Minibinder substitutions against a Sphingomonas STAS/SEC14 domain-containing protein

The binder covered a helical face of the target, a STAS/SEC14 domain-containing protein from Sphingomonas, together with the neighboring strands near its N-terminus. This surface combined a nonpolar patch with charged side chains along the helix.

Target sequence: MRIEDPSFTVWIDDRHIIHIHAQGTWSAEIADRYWRAFGPFLEESRRHFGFAKVLVDRRGAPVMPPALIQAMREGILTHYRQNDWLALVVDSSPLKSQARQNYPLEHLEAFLSYDAALAWLTNA

Starting binder, 78 residues: VSPEEARRIVEETVRLLRKRGRRITDYARALIVYILEQFEAKGRPLDPAAIAEEHIEFRAQLAKALGKDARRASGEDS

Helix 2 of the binder lay along target R33 to E43 and also reached target D5 and H79. Helix 3 covered target M1, I3, I12, H16 and the stretch from P40 to F49. All structures and binding effects described here were computed, and none was measured. Each step made substitutions in the reference, meaning the best binder up to that point, and was compared with it.

Step 1. Y34E/A63E lowered predicted affinity sharply. In the starting binder, Y34 in helix 2 hydrogen-bonded to target D5 and rested against R33, R36 and A37, while A63 in helix 3 only grazed target E44 and H48. The variant could not be placed reliably. Both substitutions introduced a carboxylate near an acidic target residue, so repulsion may have compounded the loss of the ring.

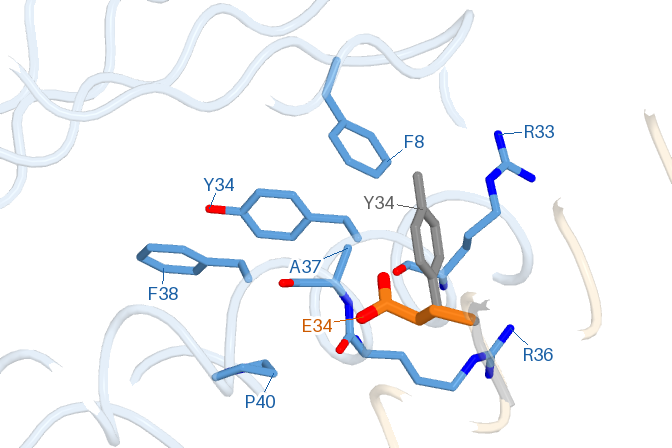
Y34E overlaid on the earlier pose near target R33, R36 and A37, with the old side chain gray, the new one orange and target residues blue. In every panel, a dashed line is a polar contact in that particular model; the discussion ignores those that don't recur across predictions.

Step 2. Y34G/Q38E was strongly disfavored by the calculation, and no dependable binding mode emerged. Glycine removed the side chain that had linked binder position 34 to target D5 and the target helix, and it tends to weaken helices. Binder Q38, a turn further along, had only brushed target D5 and R33, where an added negative charge could meet either repulsion or attraction.

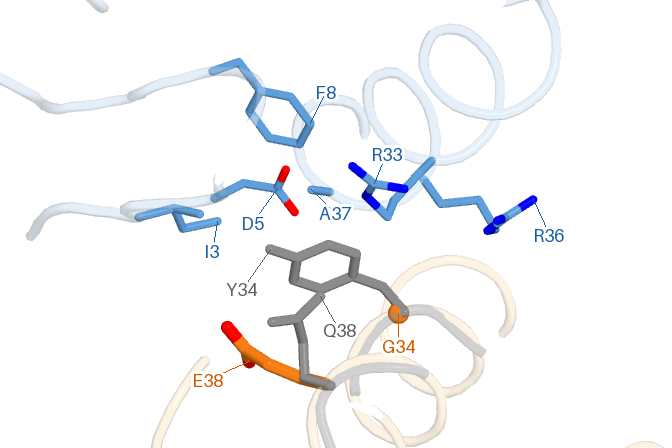
Y34G/Q38E overlaid on the earlier pose, with target D5, R33, R36 and A37.

Step 3. With A30G/S78N, predicted affinity rose. A30 in binder helix 2 had rested on target R36, which the glycine scarcely reached, and binder Y34 also lost its packing against that arginine. Position 78, at the binder's C-terminus, made no lasting contact as either serine or asparagine. The contacts did not explain the gain. Both substitutions were carried forward in the new reference.

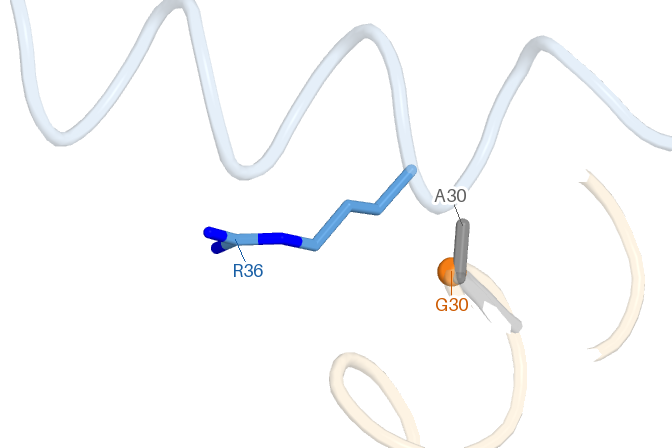
A30G beside target R36.

Step 4. L31R/Y34F was predicted to destabilize the complex severely, leaving its geometry uncertain. Binder L31 had lain against target P40, a nonpolar surface likely to suit a charged arginine poorly. Phenylalanine kept a ring at binder position 34 but lacked the hydroxyl that bonded to target D5. Either change could have caused the drop.

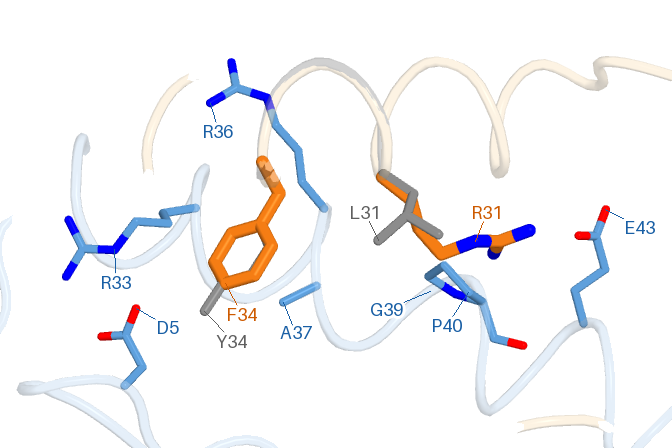
L31R/Y34F overlaid on the earlier pose, with target D5, R33, A37 and P40.

Step 5. E37L/F58Q brought a steep fall in predicted affinity. E37 in binder helix 2 had formed a salt bridge with target R36, and F58 in helix 3 had nestled against target M1, I3 and F41. No trustworthy pose was found for the variant. Leucine cannot pair with a charge, and glutamine is a poor match for a hydrophobic patch, so both helices plausibly lost an anchor.

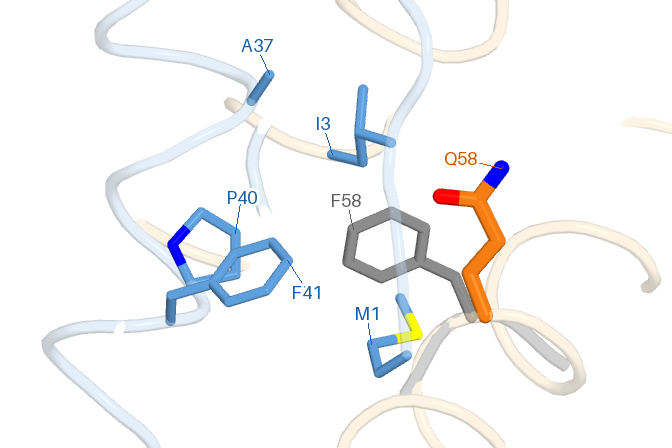
F58Q overlaid on the earlier pose, with target M1, I3 and F41.

Step 6. The calculation heavily disfavored Q38K/A65V and gave no settled arrangement. In the reference, A65 in binder helix 3 sat against target I12, with its backbone hydrogen-bonded to target H16. Valine is bulkier and less suited to helices, and may have disturbed this close approach. Lysine at binder position 38 could also have been repelled by target R33.

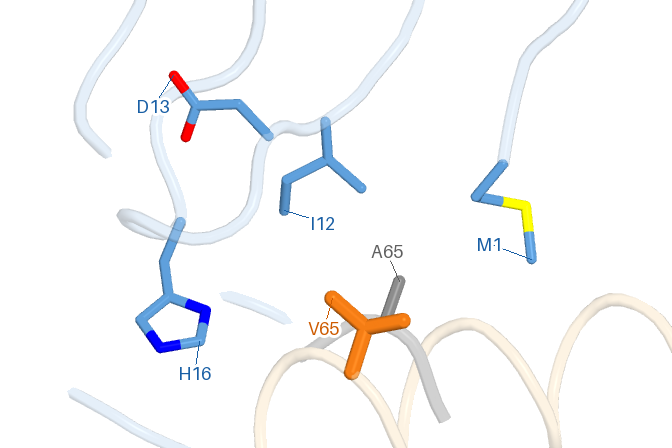
A65V with target M1, I12, D13 and H16.

Step 7. Predicted affinity dropped far below the reference with Y27D/A65Q. Y27, early in binder helix 2, had lain over target G39, E43 and H79 and hydrogen-bonded to H79. Aspartate gave up that broad surface and brought a negative charge near target E43, while glutamine may have been too long for the space beside target I12. The model could not dock the variant convincingly, so these explanations remained inferences.

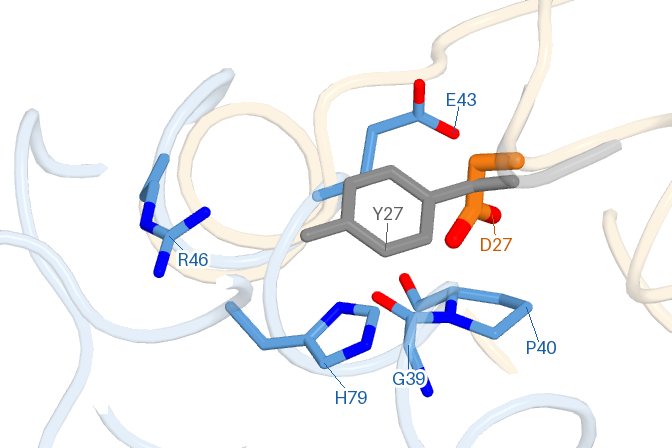
Y27D overlaid on the earlier pose, with target G39, E43 and H79.

Step 8. Y27L/Q38V was predicted to destabilize the complex greatly, and its placement was unreliable. Leucine at binder position 27 offered neither a flat ring to cover target G39 nor a polar group for target H79, suggesting that hydrophobicity alone was insufficient. However, the branched valine at position 38, near target D5 and R33, might also have unsettled binder helix 2.

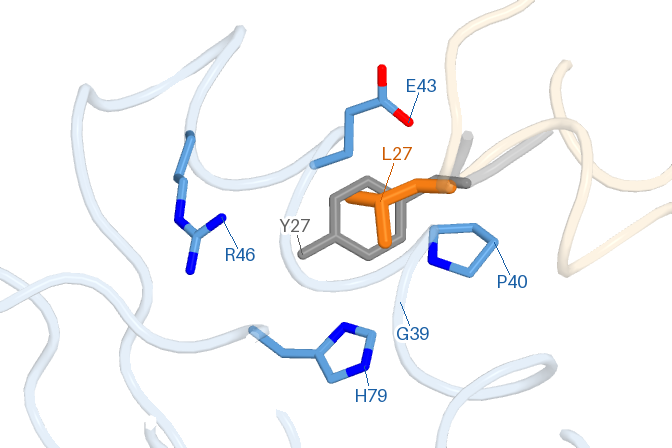
Y27L with target G39, E43 and H79.

Step 9. F58L/A63L was disfavored by a wide margin. Leucine kept binder position 58 nonpolar but may have filled less of the space against target M1, I3 and F41. Binder A63 had only skimmed target E44, and its replacement added hydrophobic bulk beside a charge. With no credible pose, the two effects could not be told apart.

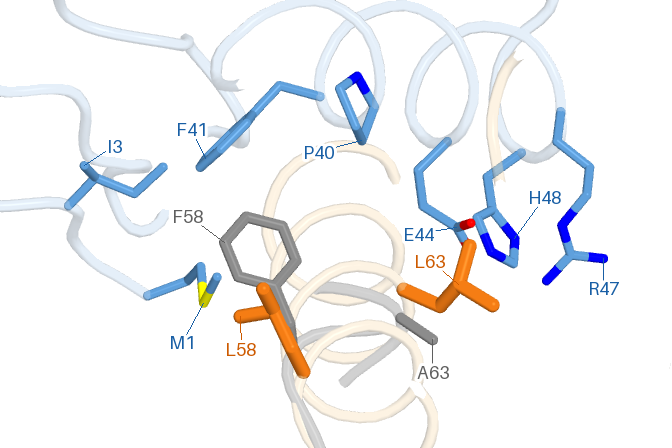
F58L/A63L overlaid on the earlier pose, with target M1, I3, F41 and E44.

Step 10. Y34W/G67T lowered predicted affinity, though less drastically. Binder W34 kept the packing on target R33 and A37 and extended it to I3 and R36, but lost the hydrogen bond to D5. T67, in the loop after binder helix 3, leaned on target H48, which glycine had hardly reached. Binder Y27 gained a hydrogen bond to the target H79 backbone, and binder L66 lost contact with target H16. The extra packing apparently did not offset the lost interactions or the cost of replacing a flexible loop glycine.

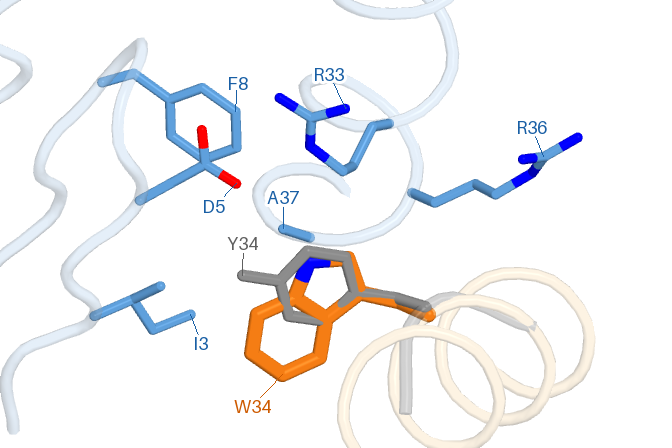
Y34W with target I3, D5, R33, R36 and A37.

Step 11. For Y27Q/R59L, predicted affinity fell a long way and the binding mode became uncertain. Glutamine at binder position 27 could still form hydrogen bonds but had no ring to lay across target G39 and H79. Leucine in binder helix 3 removed the salt bridge from R59 to target E43. Both original side chains had contacted E43, so that glutamate may have been left poorly partnered.

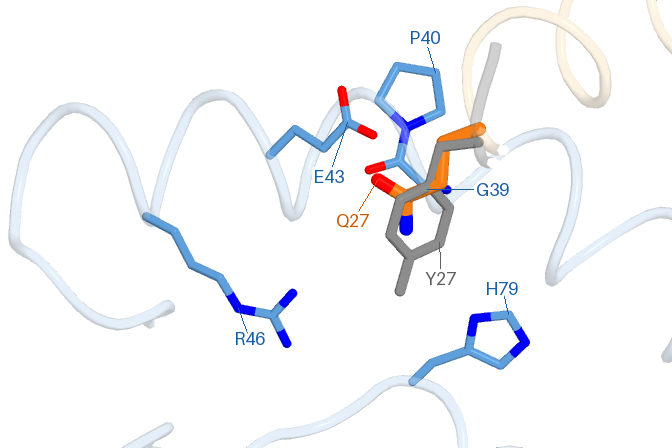
Y27Q with target G39, E43 and H79.

Step 12. Y27F/G67A was strongly disfavored by the calculation. Phenylalanine preserved the ring at binder position 27 but removed the hydroxyl available to target H79, and alanine restricted the binder loop near target H48. The variant had no well-defined pose. This was consistent with a role for the hydroxyl, although both replacements of G67 accompanied a decline, so the glycine may have mattered too.

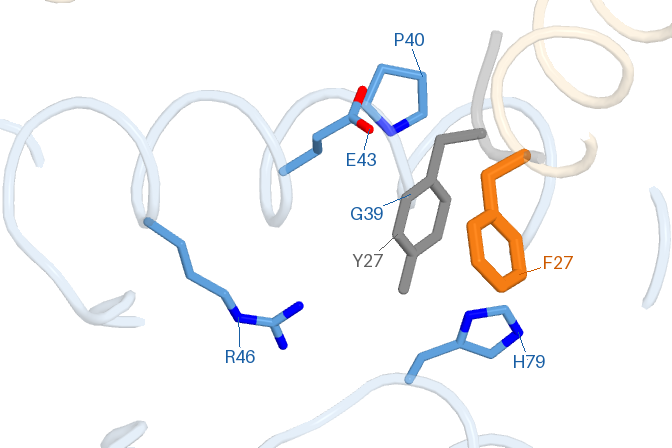
Y27F overlaid on the earlier pose, with target G39, E43 and H79.

Step 13. R59F/L62R was predicted to destabilize the complex substantially, and the binder shifted on the target. Binder F59 lay against target M1 and P40 in place of the salt bridge to E43. Binder L62 had covered target P40, F41 and E44, whereas R62 reached M1 and I12 and hydrogen-bonded to H16. Binder Y34 gained target I3, but binder Q61 left target M1 and binder L66 left target I12 and E44. Exchanging the charged and nonpolar positions probably put helix 3 out of register with the surface.

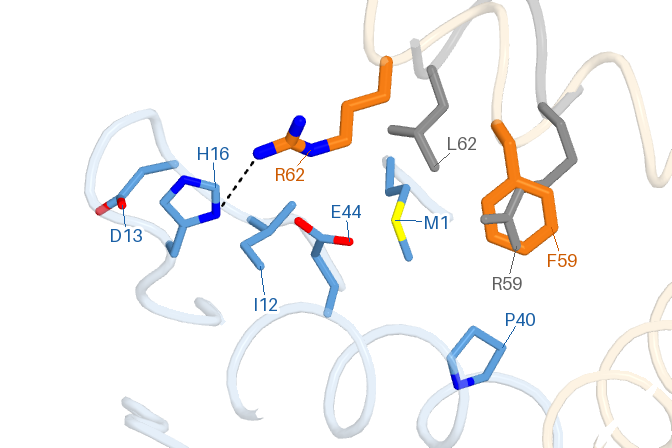
R59F/L62R with the old binder overlaid on the new pose, near target M1, I12, H16, P40 and E44.

Step 14. Q38N/Q61M caused a large fall in predicted affinity, with no reliable placement. Binder Q38 had been marginal to target D5 and R33, and Q61 in helix 3 had rested on target M1, seemingly a reasonable neighbor for methionine. These contacts offered little explanation for so large a loss.

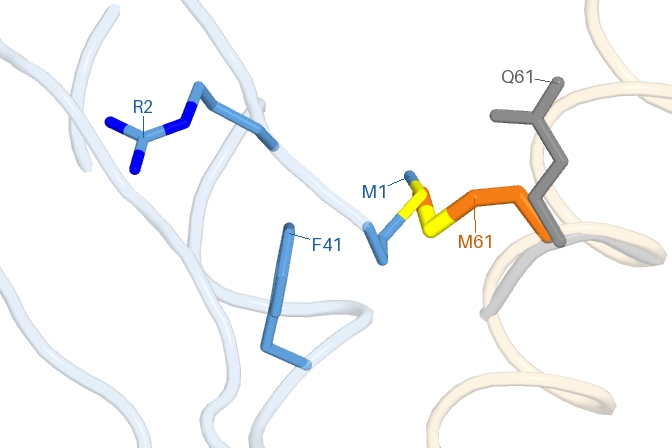
Q61M overlaid on the earlier pose, with target M1, R2 and F41.

Step 15. The calculation disfavored L31I/A65V just as clearly, with a large drop and an unresolved pose. Both substitutions put a beta-branched side chain into a binder helix, one facing target P40 and the other target I12 and H16. A65V had also appeared in step 6, which made crowding there a plausible shared cause, but it was never tested alone.

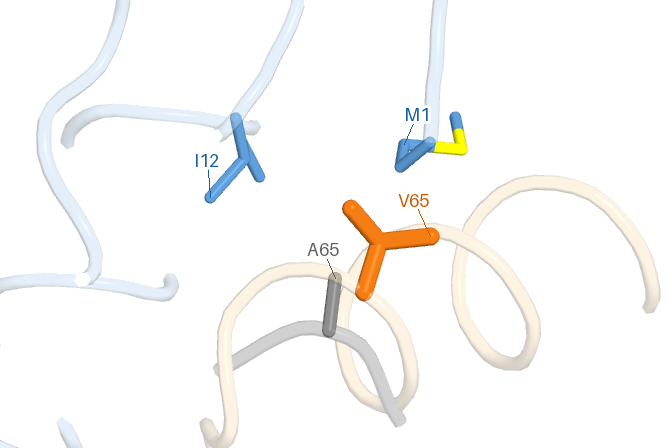
A65V overlaid on the earlier pose, with target M1 and I12.

Step 16. A6R/L31Y raised predicted affinity. Binder L31 had contacted target P40, and the tyrosine kept that contact while extending to target I3 and A37. Binder Y34 gained packing on target I3 and F8, and binder F58 on target P40, although binder Q61 lost target M1. Position 6, in binder helix 1, had no lasting target contact before or after. The larger ring plausibly filled out the nonpolar center of the interface, but a contribution from A6R could not be excluded. Both substitutions were kept.

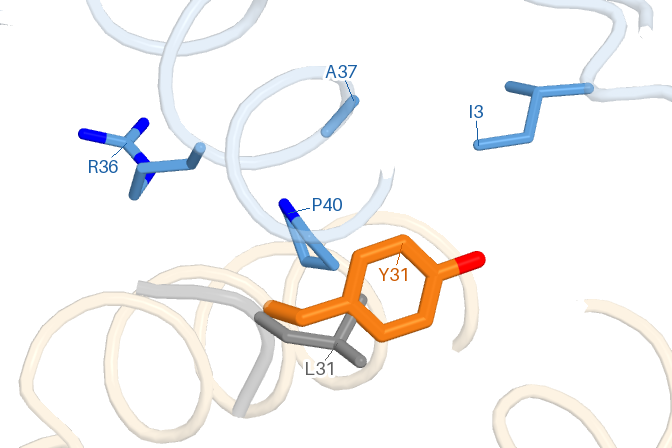
L31Y with target I3, R36, A37 and P40.

The best design came from step 16 and carried A6R/A30G/L31Y/S78N. Its predicted affinity was far above that of the starting binder, and its interface was modelled with confidence.

Final binder: VSPEERRRIVEETVRLLRKRGRRITDYARGYIVYILEQFEAKGRPLDPAAIAEEHIEFRAQLAKALGKDARRASGEDN

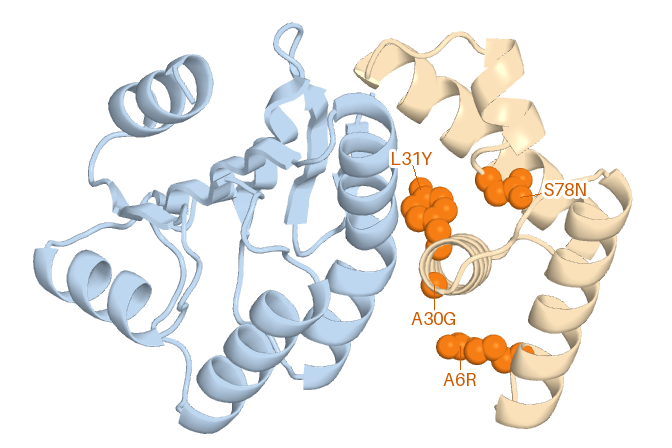
The final complex, with the target pale blue, the binder pale orange and side chains that differ from the start as orange spheres.

On this target, the predictions favored an aromatic and nonpolar center bordered by matched polar groups. Binder Y31, Y34 and F58 together covered target I3, A37, P40 and F41, and binder L62 and L66 continued the nonpolar surface toward target I12 and F49. Tyrosine was preferred at binder positions 27 and 34, where it combined ring packing with hydrogen bonds to target H79 and D5, respectively. The best design also kept acidic binder E37 opposite target R36, basic binder R59 opposite target E43 and E44, and a hydrogen bond from binder T25 to target E43.

The calculation favored small residues at binder positions 30, 63, 65 and 67, and retention of Q38. Changes to avoid, by these predictions, were charges on the nonpolar patch, carboxylates beside target D5, E43 or E44, loss of the tyrosine hydroxyls or salt bridges, and added bulk at binder position 65. Because substitutions were always made in pairs, each single-position preference remained an inference.